A nanobody against the helices of a transglycosylase

The starting design is a 116-residue nanobody with no reliably predicted way of sitting on its target, a transglycosylase. All structures and binding effects here are computed, and none is measured.

Target sequence: MKVTCDRCHKEFDNILKEKEKQIDGQCIIRTYLECPHCGEQYDVCYDSQSTLVLKKQIRRHTAMLGIIRDEHQYRRKLKDIEKKQKRLEREMKILQTKYCKYFEEKED

Starting nanobody: EVQLVESGGGLVQPGRSLTLSCAASGFTLGNDFTGWYRQAPGKQRELVAAIVGGNTFYADSVKGRFTISRDNAKNSIYLQMNSLRPEDTALYYCAAYSDSSYRWYWGQGTQVTVSS

Backbone model:
């Protein structure tokens, strides 16, 4: 899958890169795209240990829906997944707001 | 941009049939959760039918009357609603979970009204 660089207008492959930093005893992971033609970087998301655990739990529990046949158990699992999803969305937004500048401390 | 767009709602008499369609754009429906929810006036939104992987799920209130299906080539899901009853009157929403973006997406809804 190709994306177009906003800076140099050339297409490049959508290959994600990661960089992590320890900030106040917490590991924060930045996921980004980098244009191979001009080096411009584009943020995709930020993760902490908590959001990584939530992502794994959501993936696993969503797969379990494919084998549950009892309606009560199905609805209960689905509600649990939705709750974890809302928590994940909140946490990822907080991380992006709080930590984006910590990865791009540069002068223009 | 990711969008889910529902169509096929309308006003029908009890006992009639409708087919709802939901077209996805901006992502591939895949093997993740896709489904139909409905919300009647004054009630909470409830799951009607879902596909996860190759397996389908139906609420007890619609089993035997409604059929969910997915056409991967058209990136769309459908809800065939037979033997409609006045209590099926609701705003029907398409929903999908994207494992690649870790987000739920919702359509704007299509109104189904079953009335004499």
């Amino acid at each position: 899958m190709k994306v177009t660089c906003d800076r140099c207008h050339k297409e490049f492959d959508n290959i994600l890169k990661e960089k992590e930093k320890q900030i106040d005893g917490q590991c924060i992971i930045r996921t980004y795209l980098e244009c191979p033609h001009c080096g411009e970087q584009y943020d995709v998301c930020y993760d902490s240990q908590s959001t990584l655990v939530l992502k794994k739990q959501i993936r696993r529990h969503t797969a379990m829906l494919g084998i549950i046949r009892d309606e009560h158990q199905y609805r209960r699992k689905l509600k649990d997944i939705e709750k974890k999803q809302k928590r994940l969305e909140r946490e990822m937004k907080i991380l992006q707001t709080k930590y984006c500048k910590y990865f791009e401390e540069k002068e223009d | 941009e990711v969008q889910l767009v529902e169509s096929g709602g309308g006003l029908v008499q009890p006992g009639r049939s409708l087919t709802l369609s939901c077209a996805a754009s901006g992502f591939t429906l895949g093997n993740d959760f896709t489904g139909w929810y409905r919300q009647a006036p004054g009630k909470q939104r409830e799951l009607v039918a879902a596909i996860v992987g190759g397996n389908t799920f139906y609420a007890d209130s619609v089993k035997g009357r409604f059929t969910i299906s997915r056409d991967n080539a058209k990136n769309s899901i459908y809800l065939q609603m037979n033997s409609l009853r006045p209590e099926d009157t609701a705003l029907y929403y398409c929903a999908a979970y994207s494992d690649s973006s870790y987000r739920w997406y919702w359509g704007q809804g299509t109104q189904v009204t079953v009335s004499s």

Residues are numbered sequentially along each chain, without an antibody numbering scheme.

By the model's reckoning, the mutant carrying V52L, Y102F and W104F is a far stronger binder than the start. The nanobody now settles against the target's helices. Leu52 in CDR2 rests on target Thr62, Leu65 and Gly66. In CDR3, Phe102 lies against target Lys55, Ile58, Arg59 and Leu88, with a backbone hydrogen bond to Gln85, while Phe104 covers target Glu82 and Gln85. Lysine and arginine have long aliphatic stems, so the site around Phe102 may be greasier than its charges suggest. The edits share the credit, and all three carry forward as the running best.

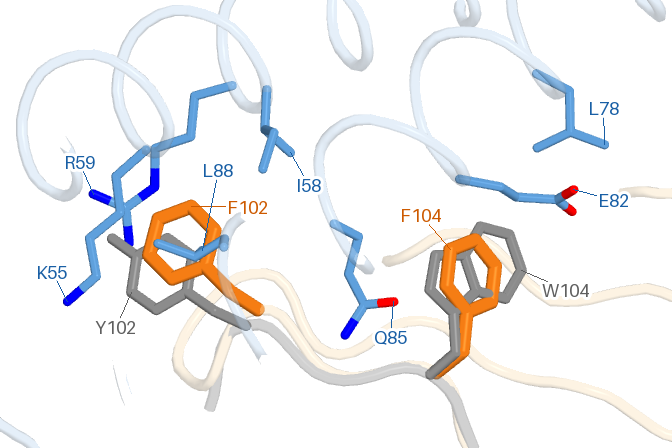
Y102F and W104F near target Lys55, Arg59, Glu82 and Gln85, with old side chains gray, new ones orange and target residues blue. In every panel, a dashed line is a polar contact in that particular model; a bond that most other predictions lack is treated as absent in the text.

Predicted affinity after Y97L is sharply reduced. Tyr97 in CDR3 leans on target Ile58, and with leucine there the nanobody has no dependable placement. In this background, the smaller side chain may leave a gap.

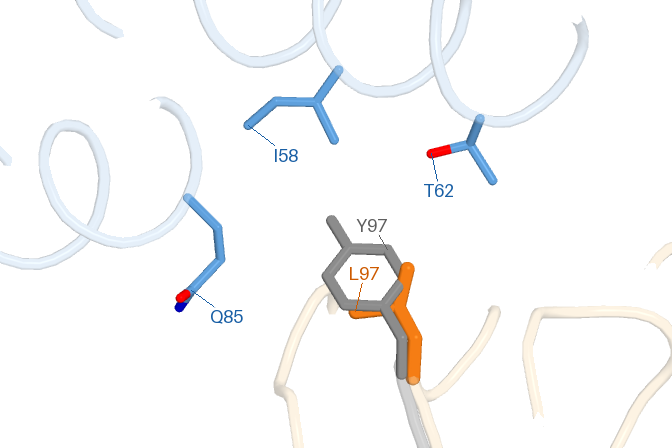
Y97L beside target Ile58, Thr62 and Gln85.

Assessed for binding, the mutant with F33L, L52I and D99Y is predicted to hold less strongly than the running best. Phe33 in CDR1 spans target Leu65, Tyr74 and Leu78, whereas leucine reaches only Thr62 and Leu65. Binder Ile52 misses target Gly66. Binder Tyr99 hydrogen-bonds to target Thr62 but gives up the aspartate's salt bridge and backbone hydrogen bond to Arg59. Nearby, binder Tyr97 gains a hydrogen bond to target Gln85, and Phe102 leaves target Ile58. The losses appear to outweigh the gains.

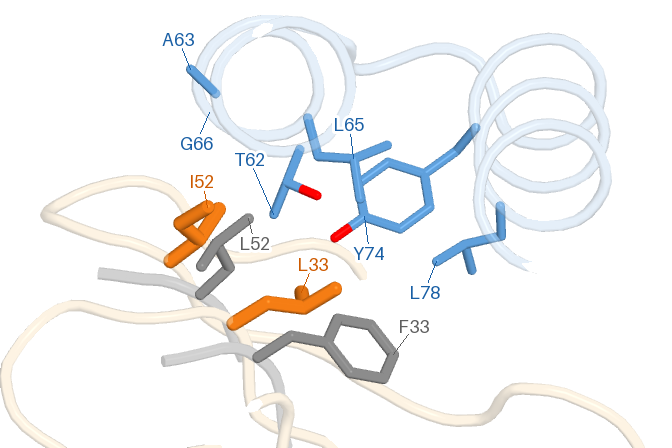
F33L and L52I among target Thr62, Leu65, Gly66, Tyr74 and Leu78.

The computed verdict on F102Y is much worse binding. The phenyl ring sits among target Lys55, Ile58, Arg59 and Leu88, and adding one hydroxyl leaves no convincing complex. Burying a polar group without a partner is a plausible cost.

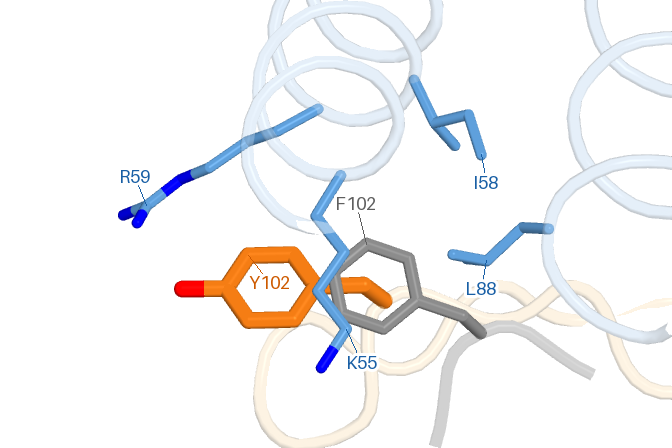
F102Y with target Lys55, Ile58, Arg59 and Leu88.

With A59H, the nanobody's modelled hold loosens greatly. Binder Ala59 only grazes target Glu71 and Arg75, yet histidine leaves the docking unresolved. There may be little room for a larger side chain.

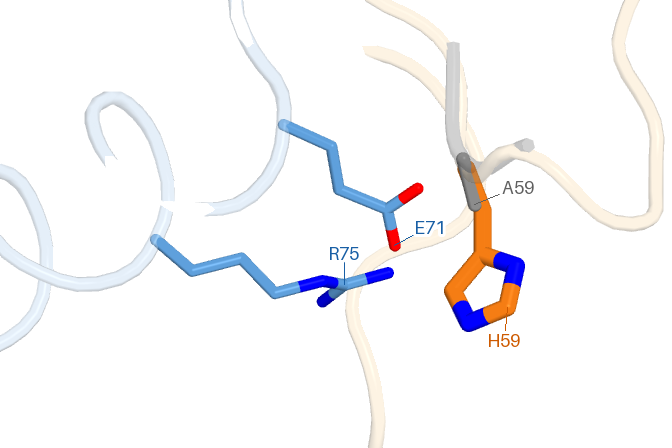
A59H next to target Glu71 and Arg75.

Given F57M, S100M and R103E, the mutant is expected to fall far short of the running best. Before the edits, binder Phe57 lies on target Glu71 and Tyr74, Ser100 brushes target Arg59, and Arg103 forms a salt bridge with target Glu89. Afterwards no clear pose emerges. Losing the ring and turning attraction into repulsion could both contribute.

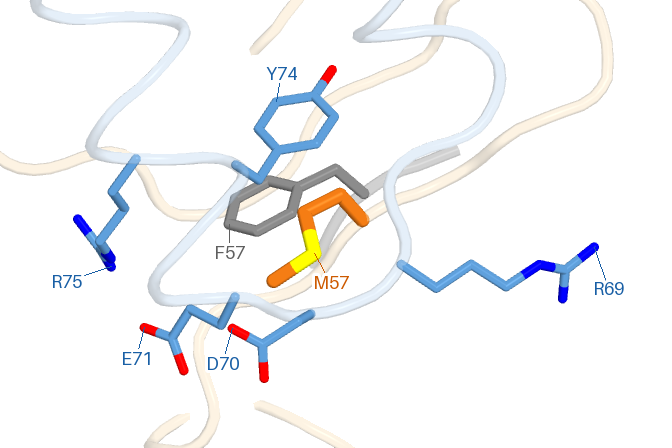
F57M near target Glu71, Tyr74 and Arg75.

The model reckons the combination of F33L, L52I and F102S a far weaker binder than the running best, and cannot place it reliably. Serine is too small to reproduce Phe102's packing between target Ile58 and Leu88. That makes it a natural suspect, since the other two edits retain a pose when paired with D99Y, but its effect is not isolated.

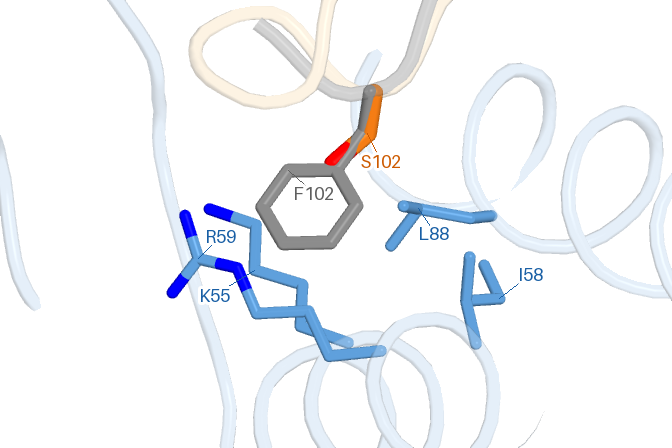
F102S among target Lys55, Ile58, Arg59 and Leu88.

After F57R, R103K and F104M, predicted affinity drops steeply, and the binding mode becomes uncertain. The binder loses one ring from target Glu71 and Tyr74 and another from Glu82 and Gln85. Lysine preserves the charge that pairs with target Glu89, so lost aromatic packing seems the likelier explanation.

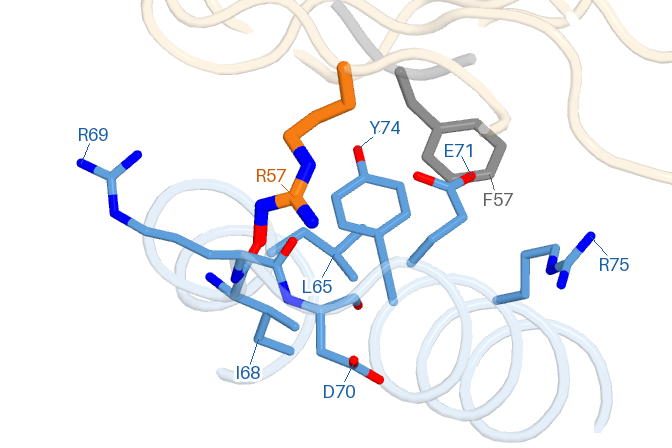
F57R alongside target Glu71, Tyr74 and Arg75.

When L52I, F102Y and F104W are assessed together, the mutant is predicted to bind less strongly than the running best. Binder Ile52 keeps leucine's partners, but Tyr102 retains only target Lys55 and Arg59. Binder Trp104 leaves target Glu82 and spreads over Thr62, Leu65, Leu78, Ile81 and Gln85, while binder Tyr97 picks up target Arg59 and Thr62. Binder Asp60 loses its packing against target Glu71, and Asp99 its backbone hydrogen bond to target Arg59. This rearrangement may explain why F102Y costs less here than alone. The mutant also differs from the start only by V52I yet has a defined pose, suggesting that a slightly larger aliphatic residue there helps seat the nanobody.

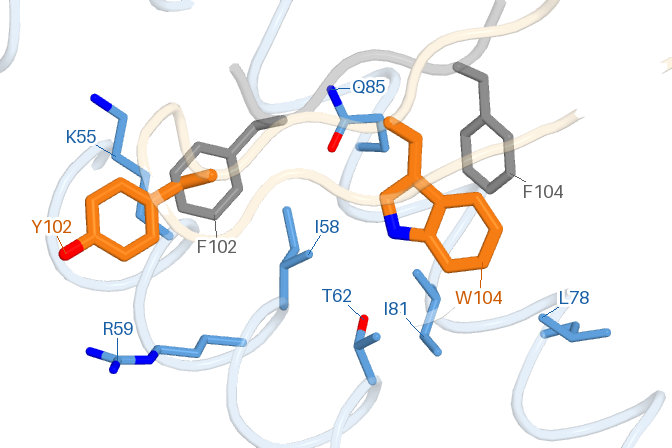
F104W and F102Y with target Lys55, Arg59, Leu78, Ile81 and Gln85.

For F33Y, the computed verdict is a large loss of binding. Binder Phe33 occupies the hydrophobic patch of target Leu65, Tyr74 and Leu78, and tyrosine yields no settled arrangement. The patch probably has no room or partner for the hydroxyl.

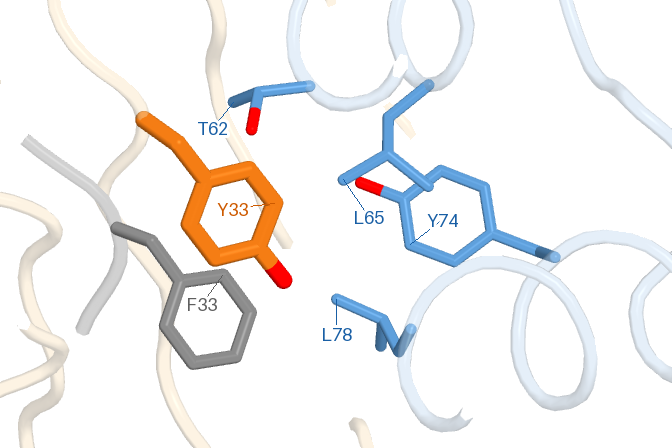
F33Y beside target Thr62, Leu65, Tyr74 and Leu78.

With S100R, F102L and F104L, the predicted grip slackens severely, leaving no trustworthy pose. Leucines offer less flat surface than the rings lying on target Ile58, Leu88, Glu82 and Gln85. The new arginine may also repel target Arg59, which the serine just skims.

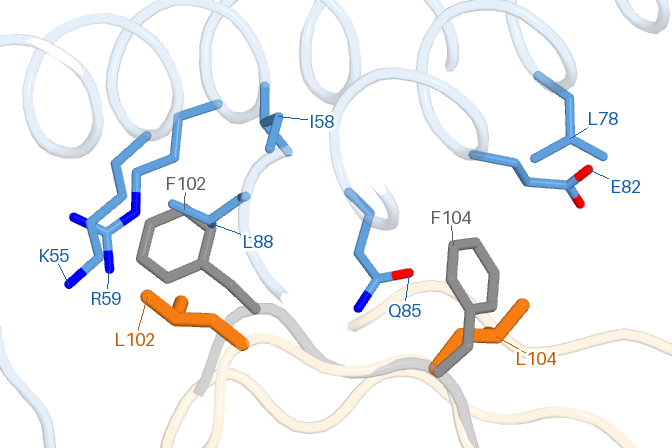
F102L and F104L near target Ile58, Arg59, Glu82, Gln85 and Leu88.

Given Y97R, the mutant is expected to surpass the running best in binding. It trades tyrosine's packing against target Ile58 for hydrogen bonds to Thr62 and Gln85, polar groups that a long, flexible donor seems well suited to reach. Binder Thr28, Ser100 and Arg103 gain packing against target Met1, Leu16 and Glu89, respectively. In exchange, binder Phe33 lets go of target Tyr74, and Asp99 largely withdraws from target Arg59. Y97R joins the running best.

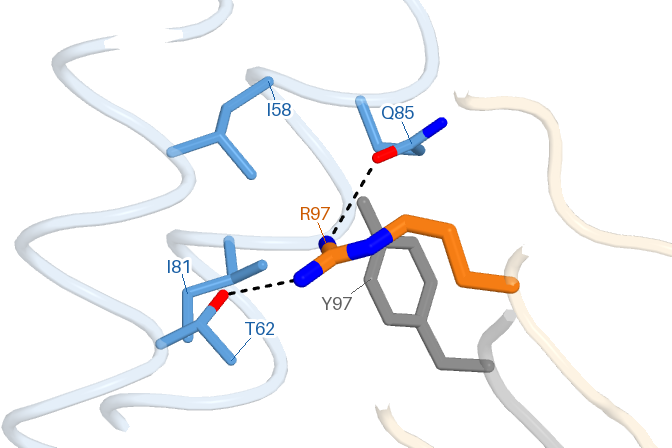
Y97R among target Ile58, Thr62, Ile81 and Gln85.

By the model's estimate, L52I, R97L and F102Y together make a far weaker binder than the running best, with no clear docking. Leucine cannot make Arg97's side-chain hydrogen bonds to target Thr62 and Gln85. The edits also reshape the contact with target Leu65 and restore the hydroxyl at binder position 102, so the penalties may accumulate.

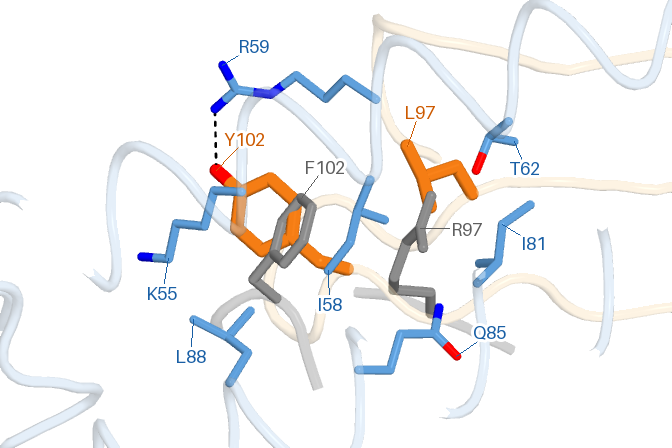
F102Y and R97L with target Ile58, Arg59, Thr62, Gln85 and Leu88.

Modelled affinity after L52Y, F57Y and S101E is greatly reduced, and the nanobody's position is undetermined. Tyrosine may be too bulky where binder Leu52 meets target Thr62 and Leu65. The other edits add a hydroxyl near target Glu71 and Tyr74, and a charge where binder Ser101 lightly touches the nonpolar target residues Val44, Cys45 and Met92. Any could be responsible.

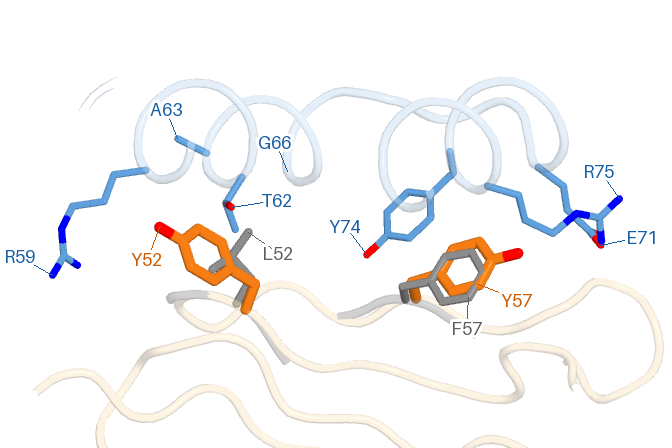
L52Y and F57Y near target Thr62, Gly66, Glu71 and Tyr74.

On assessment, the mutant with A59N, S101I and F104L is predicted to bind far less strongly than the running best, and finds no definite seat. Two small binder residues at the margin grow, one near target Glu71 and Arg75, the other near Val44, Cys45 and Met92. Binder Phe104, here resting on target Gln85 with a backbone hydrogen bond to Glu89, loses its ring. Crowding and lost packing are both plausible.

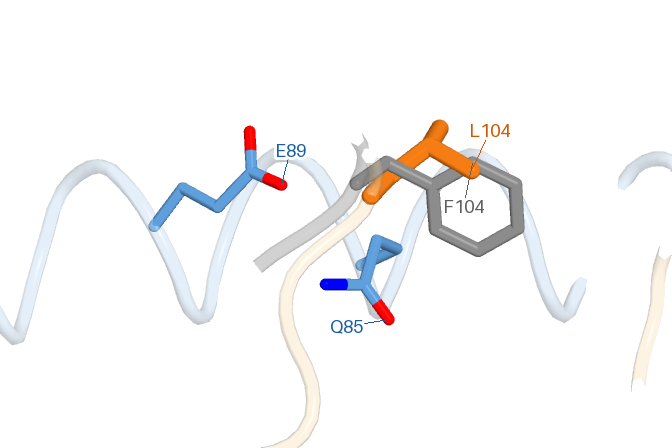
F104L beside target Gln85 and Glu89.

The computed verdict on Y58L, R97L and D99L is improved binding over the running best. Where binder Asp99 only grazes target Arg59, Leu99 restores the backbone hydrogen bond and packs against target Thr62. Binder Leu97 gives up arginine's hydrogen bonds for glancing contact with target Ile58, Thr62, Ile81 and Gln85. Binder Phe104 regains target Glu82, while the packing gained with Y97R disappears. Because Leu97 also occurs in two much poorer mutants, its companions probably compensate. Leu99 is the visible candidate; binder position 58 has no persistent target contact before or after, so contacts cannot explain any part it plays. All three edits are kept.

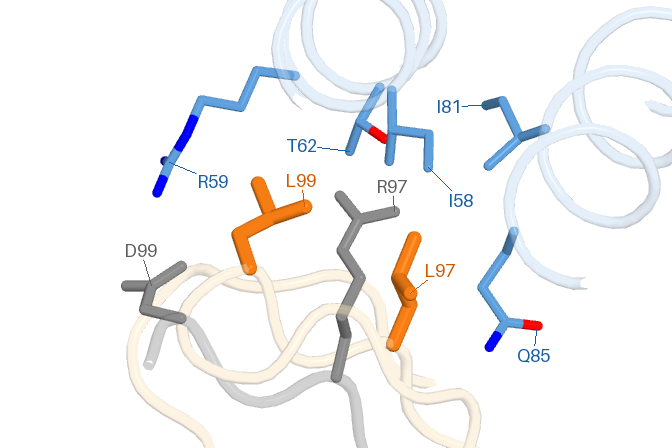
R97L and D99L among target Ile58, Arg59, Thr62, Ile81 and Gln85.

This mutant is the best overall, differing from the start by V52L, Y58L, Y97L, D99L, Y102F and W104F. It is predicted to bind far better than the start, though confidence in its interface is only moderate.

Final nanobody: EVQLVESGGGLVQPGRSLTLSCAASGFTLGNDFTGWYRQAPGKQRELVAAILGGNTFLADSVKGRFTISRDNAKNSIYLQMNSLRPEDTALYYCAALSLSSFRFYWGQGTQVTVSS

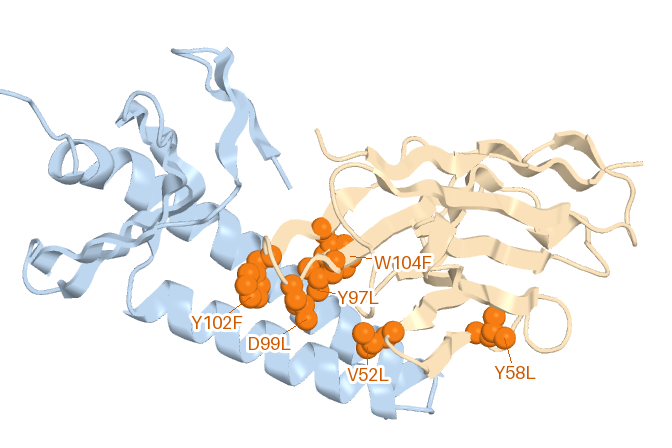
The final complex, with the target pale blue, the binder pale orange and side chains that differ from the start as orange spheres.

Against this target, the predictions favor a largely hydrophobic binder face laid across the helices. They prefer phenylalanine at binder position 33, on target Leu65, Tyr74 and Leu78, and at 102, among target Lys55, Ile58, Arg59 and Leu88. Evidence from combined edits also supports phenylalanine at binder positions 57 and 104 and leucine at 52. Binder position 97 depends on context: arginine improves on tyrosine, while leucine is favored only alongside Leu58 and Leu99. Around this core, binder Tyr37 hydrogen-bonds to target Glu82, Asn55 to the backbone of target Gly66, and framework Leu47 and Asp60 make backbone hydrogen bonds to target Arg75 and Glu71, respectively. The predictions most clearly disfavor tyrosine at binder positions 33 and 102 and histidine at 59. More tentatively, they argue against replacing the interface phenylalanines, enlarging binder Ser100 or Ser101, or reversing the charge of binder Arg103.